# Designing a minibinder for a mycobacterial LGFP repeat protein

Target, an LGFP repeat-containing protein from Mycobacterium sp., possibly a single domain: MEGPILAKWETLTDEQKKDLGAPYDNQKPTADNTGVYQQYDGGVLIYKNGGPVYFVWGKIRDAWNDAQASQGKLGYPTTDETKEPDGSYKSTFDHGTITWKEGDEKATVTTS

Starting binder, 70 residues: MSANDRIYAAYMEWEIEQAIKSPAEARRFLRRNGGAVERFKRRLDEDPSPEARRERARLDRLLARARRAQ

This is the structural model for those sequences.
């Protein structure tokens, strides 16, 4: 039986697959066992148990990791990364958002 | 097959499928990835499941295509 993370990965575009790069390490439950994730060289595929799989990558993934990822103040992603009208990128989480503008060294975290 | 093995198989097969699209990419893949491919073949050969046998056969067919494409 194919798991949710593999099923999501198969729906990604070739460009998204290239951006994620190779998987590394084992697929693991989150520390509080409320979700499951798979690390990739450039990002992560993760879901909260019972919910959809989302991808988080690049500078946004770095900022989310710095904020302790799913176990931190932001919680789990609730969207894939999207491009905003102003050309920046945004991912939405349980308790906030992270945005990144190309050229910036770091993404910006906004808690809610 | 484990969830980890399925994730790795899907990625490796996709990467080979990208590489087959041109001789230069096929040569580059085969040059860069020989060790990783052999390690994964061994993992599949150690797994007695029918799924692992099917995956091993699929991997062999893709690699043969890459060798012909280079």
């Amino acid at each position: 039986m194919e798991g949710p993370i593999l099923a999501k990965w198969e729906t990604l575009t070739d460009e998204q697959k290239k951006d994620l790069g190779a998987p590394y390490d084992n697929q693991k439950p989150t520390a509080d066992n409320t979700g499951v994730y798979q690390q990739y060289d450039g990002g992560v595929l993760i879901y909260k148990n019972g919910g959809p799989v989302y991808f988080v990558w690049g500078k946004i993934r770095d900022a989310w990791n710095d904020a302790q990822a799913s176990q931190g103040k932001l919680g789990y992603p609730t969207t894939d990364e999207t491009k905003e009208p102003d050309g920046s990128y945004k991912s939405t989480f349980d308790h906030g958002t992270i945005t990144w503008k190309e050229g910036d060294e770091k993404a910006t975290v906004t808690t809610s | 097959m484990s969830a980890n093995d399925r994730i790795y198989a899907a990625y490796m097969e996709w990467e080979i499928e990208q590489a087959i699209k041109s001789p230069a990419e096929a040569r580059r893949f085969l040059r860069r990835n020989g060790g990783a491919v052999e390690r994964f073949k061994r993992r599949l050969d150690e797994d007695p499941s029918p799924e692992a046998r099917r995956e091993r056969a699929r991997l062999d067919r893709l690699l043969a295509r890459a060798r012909r494409a280079q």

The target site combines helical residues (Ile5, Leu6, Trp9, Asp14, Lys17, Lys18), strand residues (Gln38, Tyr40) and loops (Met1 to Gly3, Gly21 to Pro23, Asn26, Gln27). The binder meets it with its first helix. Binder Asn4 hydrogen-bonds to target Asn26 and the Gln27 backbone, while binder Ile7, Tyr8, Ala10, Tyr11 and Trp14 lie across the surface around target Pro23 and Trp9. Binder Trp14 and Lys21 also reach target Asp14.

All structures and binding changes here are computed, and none is measured in the lab. Each design applies its edits to the current lead, the best binder so far.

## The start of the binding helix

Consider Ala3Glu. Predicted affinity rises over the starting binder, and this design becomes the current lead. Ala3 only grazes target Gln27, whereas the glutamate rests against target Glu2 and hydrogen-bonds to the Gly3 backbone. Its reach and hydrogen-bond acceptors probably suit the target's N-terminal loop, outweighing a lost contact between binder Ile7 and target Ile5.

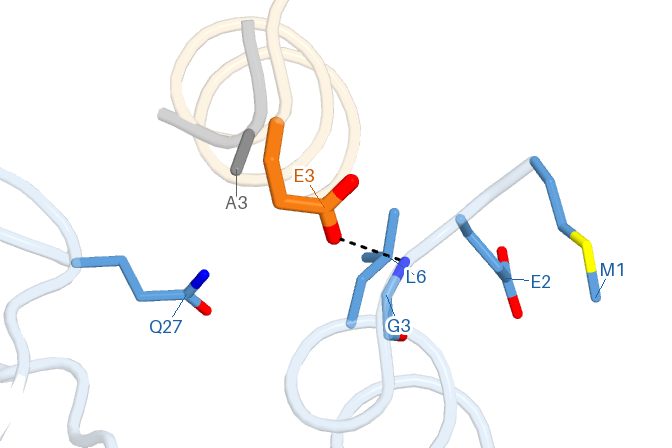
Ala3Glu near target Glu2, Gly3 and Gln27, with the old side chain gray, the new one orange and target residues blue. Only one of the repeated predictions is pictured each time, with dashes for its possible hydrogen bonds; the discussion ignores those that don't recur across predictions.

A design with Asn4Gln and Ile7Phe should come out far behind the current lead. The model cannot place it reliably, so its contacts are unknown. Glutamine may overshoot the hydrogen bonds of Asn4, or phenylalanine may be too bulky for the space Ile7 fills against target Pro23 and Gln38.

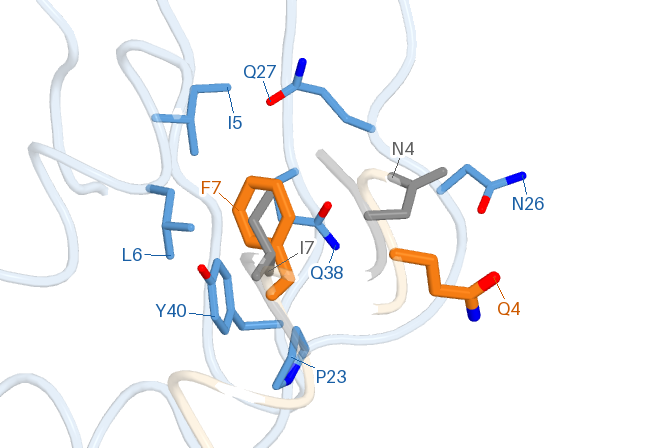
Asn4Gln and Ile7Phe among target Pro23, Asn26, Gln27 and Gln38.

Ile7Val with Arg43Lys is predicted to be detrimental to binding. Valine still meets target Pro23 and Gln38 and adds Leu6, while position 43, on the second helix, has no stable target contact either way. The smaller valine may fill its space less well, though the contacts show no loss.

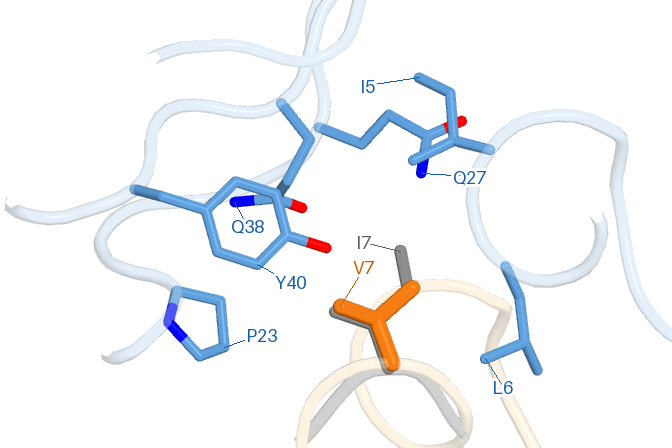
Ile7Val beside target Leu6, Pro23 and Gln38.

With Glu3Thr and Asn4Gln, modelled binding appears diminished. Threonine leaves target Glu2 and Gly3 for Gln27. Glutamine only skims target Asp25 and Asn26, losing both asparagine hydrogen bonds. Binder Lys21 gains a salt bridge to target Asp14, but this apparently cannot offset the two lost polar anchors.

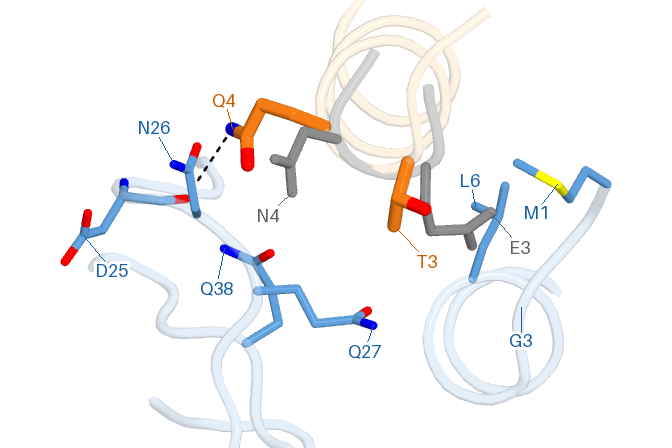
Glu3Thr and Asn4Gln near target Gly3, Asp25, Asn26 and Gln27.

Asn4Arg with Arg6Asn is likely to be strongly detrimental to predicted binding. Arg4 keeps the hydrogen bond to target Asn26 but not the one to the Gln27 backbone. Asn6 hardly reaches target Leu6, where the long arginine rested. Either loss could matter, despite new contacts from binder Ile7 to target Ile5 and binder Tyr8 to the target Asp25 backbone.

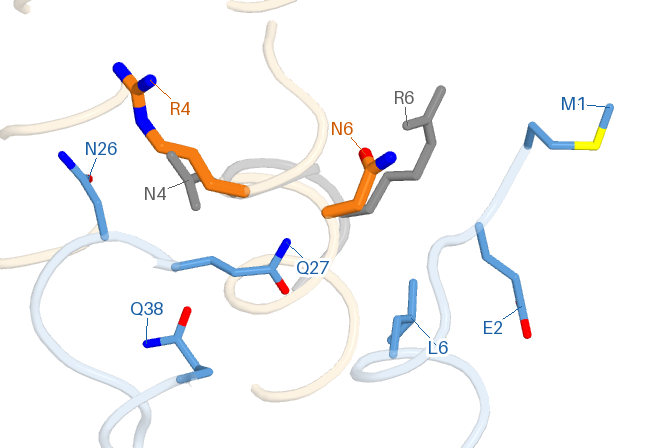
Asn4Arg and Arg6Asn near target Leu6, Asn26 and Gln27.

## Around target Pro23 and along the helix

Consider Tyr8Ile with Tyr11Ala. Predicted affinity drops sharply, and no dependable binding arrangement emerges. Tyr8 only brushes target Pro23, but Tyr11 spreads over target Trp9, Gly21, Ala22 and Pro23. Alanine cannot cover that surface, which makes it the likelier cause, although neither edit is tested alone.

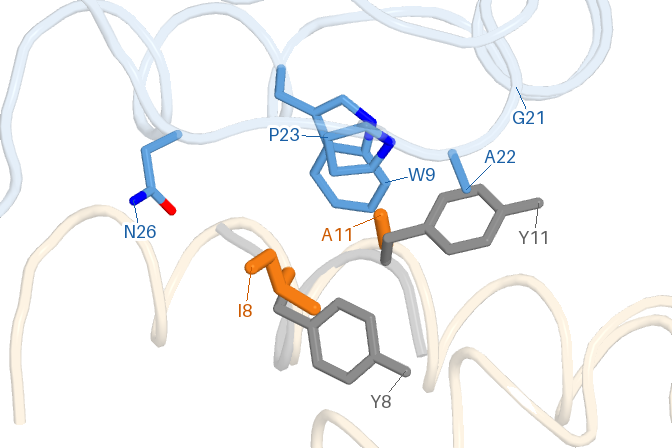
Tyr8Ile and Tyr11Ala by target Trp9, Gly21, Ala22 and Pro23.

A design with Tyr8Leu and Ala36Glu should come out ahead, and it becomes the current lead with both edits. Leucine touches target Pro23 as lightly as tyrosine does, and position 36, on the second helix, stays clear of the target. The contacts do not explain the gain.

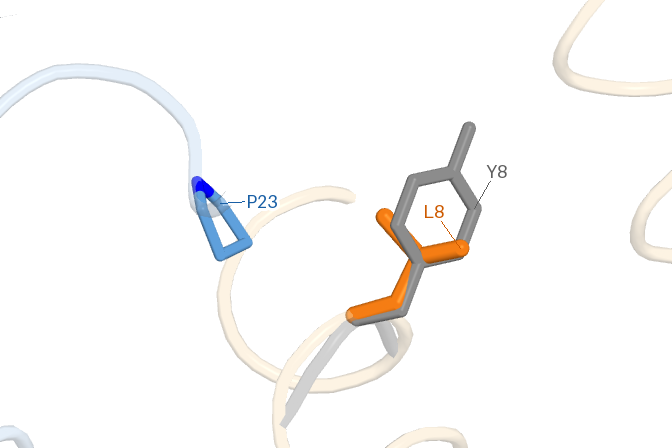
Tyr8Leu beside target Pro23.

Applied to this binder, Glu3Arg with Lys21Met is predicted to be very detrimental. The complex is too uncertain to interpret. Arginine cannot accept a backbone hydrogen bond as Glu3 can at target Gly3, and methionine removes a positive charge near target Asp14. Either change may contribute.

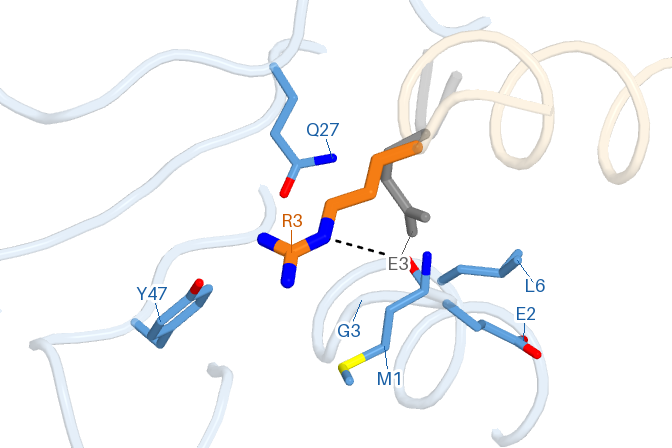
Glu3Arg near target Met1, Glu2, Gly3 and Gln27.

In the presence of Ile7Tyr and Leu8Arg, modelled binding appears greatly diminished, again without a trustworthy placement. Ile7 nestles among target Leu6, Pro23 and Gln38, while Leu8 is peripheral. Both designs with an aromatic ring at position 7 fare badly, which suggests crowding, but each carries a second edit.

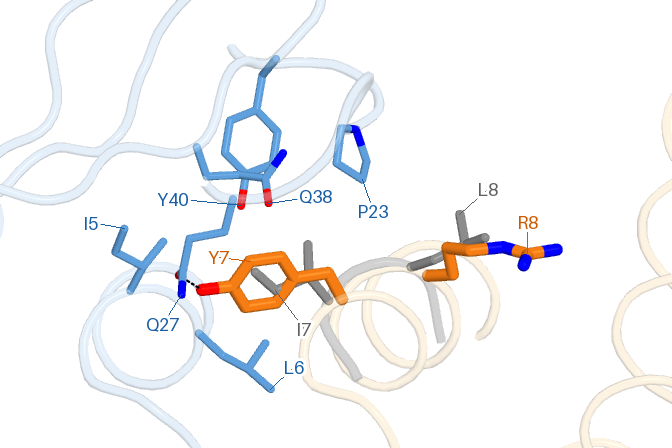
Ile7Tyr and Leu8Arg near target Leu6, Pro23 and Gln38.

Leu8Tyr with Glu17Arg is likely neutral for predicted binding, so the current lead stays. The restored tyrosine makes the same faint contact with target Pro23, and binder position 17 engages nothing consistently. This cautions against crediting leucine for the earlier gain.

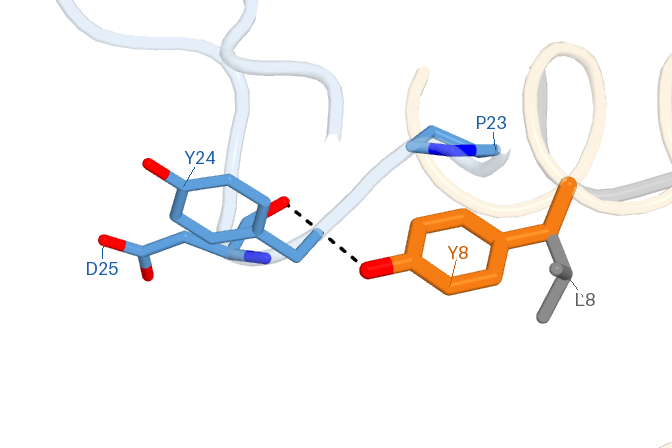
Leu8Tyr beside target Pro23, Tyr24 and Asp25.

## The flanks of the interface

Consider Arg6Asn alone. Predicted affinity is much lower. In the current lead, Arg6 lies against target Leu6 and hydrogen-bonds to the Met1 backbone. Asparagine loses that bond and scarcely meets Leu6, and binder Glu3 also slips off target Glu2. Arginine probably works by combining a long nonpolar stem with a polar tip. This edit could by itself account for the poor result of its pairing with Asn4Arg.

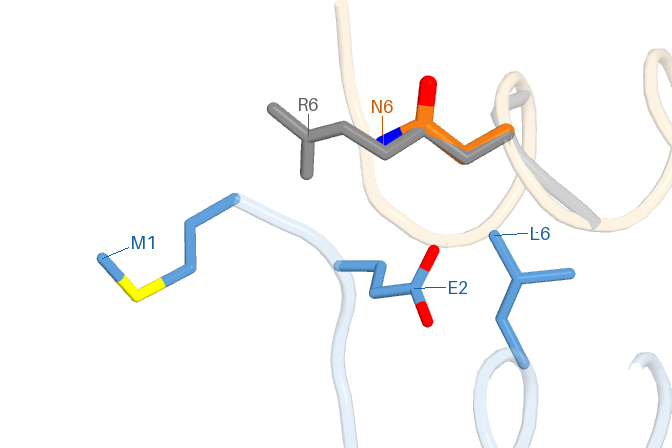
Arg6Asn near target Met1, Glu2 and Leu6.

Ile20Met should come out level with the current lead and is not kept. Neither side chain holds a contact with the target, so this exchange of hydrophobic residues has little to disturb.

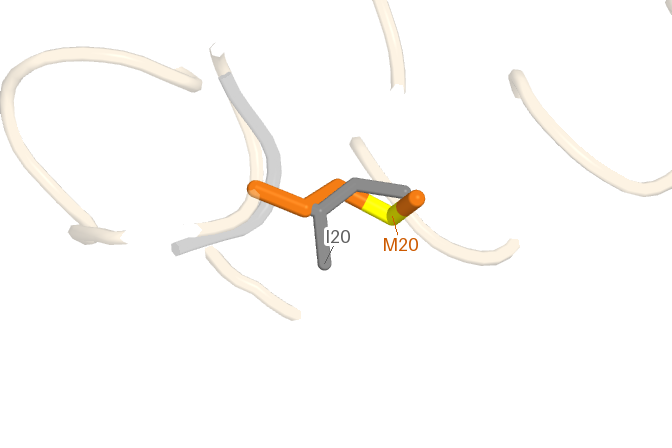
Ile20Met, with no target residue close enough to draw.

Lys21Pro is predicted to be severely detrimental, leaving no convincing bound arrangement. Lys21 has only a marginal contact with target Asp14, so its loss seems too small an explanation. Proline lacks a backbone NH and may distort the end of the binding helix.

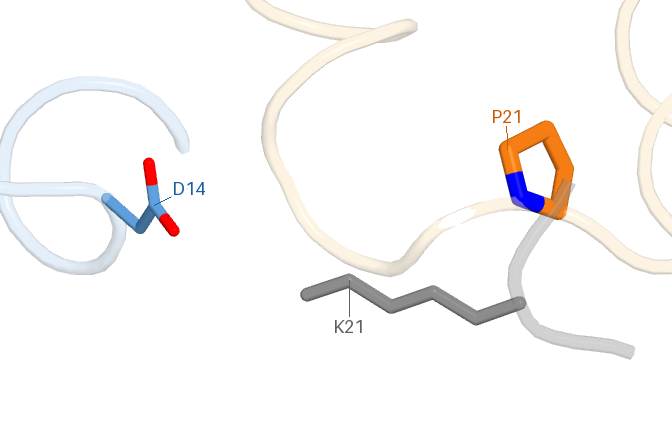
Lys21Pro near target Asp14, with the variant laid onto the earlier design's pose.

## The central contacts and the helix around them

With Ile7Ala, modelled binding appears much weaker. Alanine retains target Pro23 but loses Leu6 and Gln38, and binder Arg6 loses its hydrogen bond to the target Met1 backbone. This single edit suggests that position 7 needs enough hydrophobic volume to span the space between those target side chains.

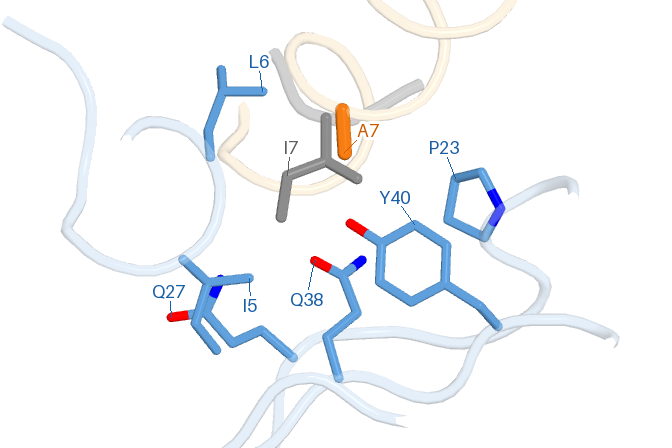
Ile7Ala among target Leu6, Pro23 and Gln38.

Glu15Ala with Lys41Leu is likely beneficial for predicted binding, and both edits enter the current lead. Neither position, on the first and second helices respectively, keeps a target contact before or after. Alanine and leucine both favor helices and might steady the fold, but the interface offers no explanation.

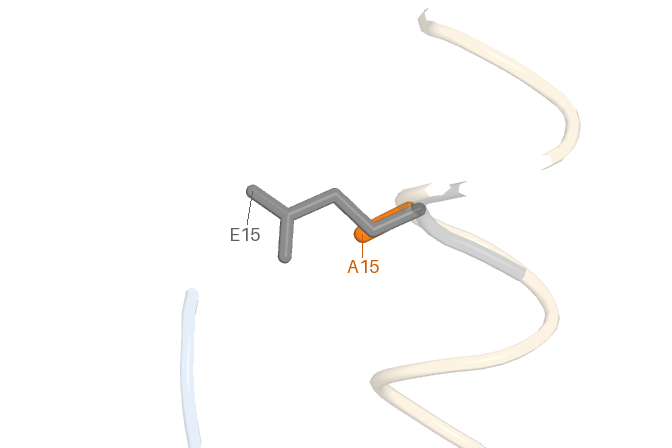
Glu15Ala, with no target residue within drawing range.

## The N-terminal loop and Asp14 of the target

Consider Arg6Val with Gln18Lys. Predicted affinity falls. Valine maintains contact with target Leu6, and lysine turns a slight touch on target Asp14 into a salt bridge. Binder Ile7 and Leu8 also gain packing, but binder Glu3 loses its hydrogen bond to the target Gly3 backbone. That bond may matter more than the additions, though the two edits cannot be separated.

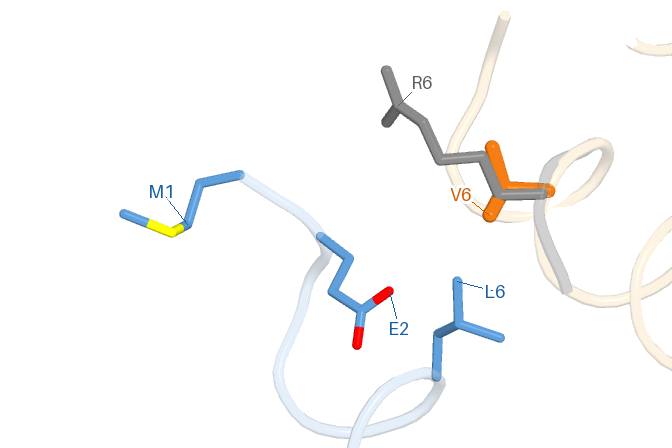
Arg6Val beside target Met1, Glu2 and Leu6.

A design with Glu3His and Lys21Glu should come out behind the current lead. Histidine replaces the hydrogen bond to target Gly3 with a glancing contact, and binder Arg6 comes off target Leu6. Glu21 loses touch with target Asp14, whose like charge may repel it. Both ends of the interface plausibly suffer.

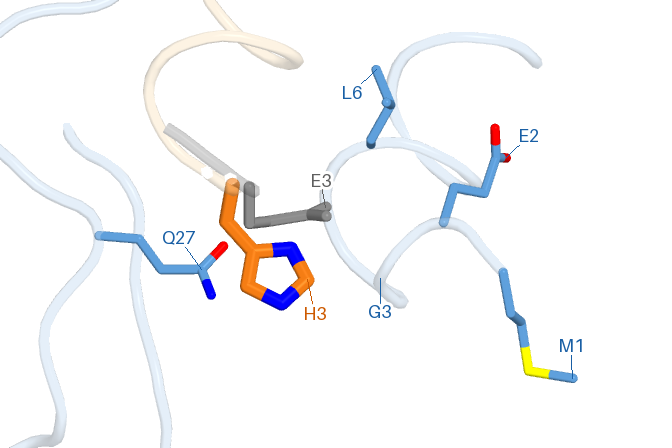
Glu3His near target Glu2, Gly3 and Leu6.

Gln18His is predicted to be detrimental to binding. Histidine packs against target Asp14 and hydrogen-bonds to it, where glutamine barely reaches, and binder Ile7 gains target Leu6. These added contacts leave the decline unexplained. As with lysine here, closer engagement of Asp14 does not bring a better design.

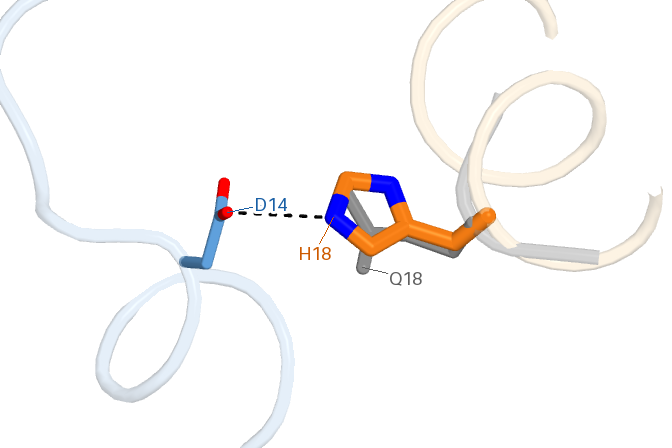
Gln18His beside target Asp14.

## What the target favors

The best design carries Ala3Glu, Tyr8Leu, Glu15Ala, Ala36Glu and Lys41Leu. It is predicted to bind far better than the starting binder, and its interface is modelled with confidence.

Final sequence: MSENDRILAAYMEWAIEQAIKSPAEARRFLRRNGGEVERFLRRLDEDPSPEARRERARLDRLLARARRAQ

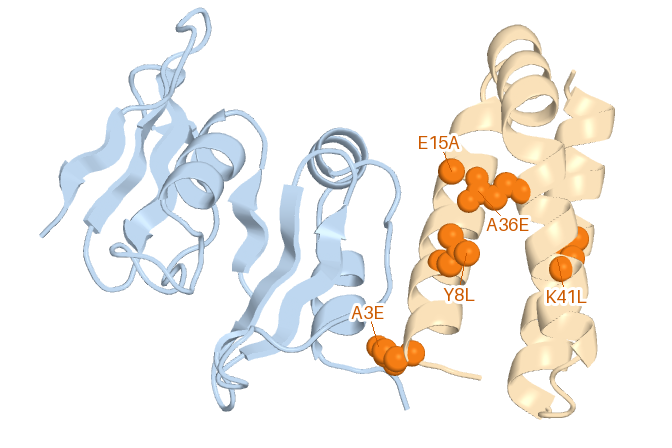
The final complex, with the target pale blue, the binder pale orange and side chains that differ from the start as orange spheres.

The predictions favor a helix with polar anchors at its start. Binder position 3 suits glutamate, which bonds to the target Gly3 backbone, and position 6 suits a long arginine along target Leu6. Asparagine at position 4 reaches both target Asn26 and the Gln27 backbone, although its replacements are only tested alongside other edits.

The middle of the helix supplies the nonpolar surface. Binder position 7 favors isoleucine against target Pro23 and Gln38, and position 11 appears to need a broad ring over target Trp9 and Gly21 to Pro23. Binder Ala10 and Trp14 also meet target Trp9, and Trp14 extends to target Asp14, Lys17 and Lys18, but neither is varied. Binder positions 8, 17 and 20 look more tolerant.

The predictions argue against shrinking Ile7 or Arg6, against proline at position 21, and less certainly against aromatic rings at position 7 or removing the Tyr11 ring. They give no support to seeking extra bonds to target Asp14 from binder position 18.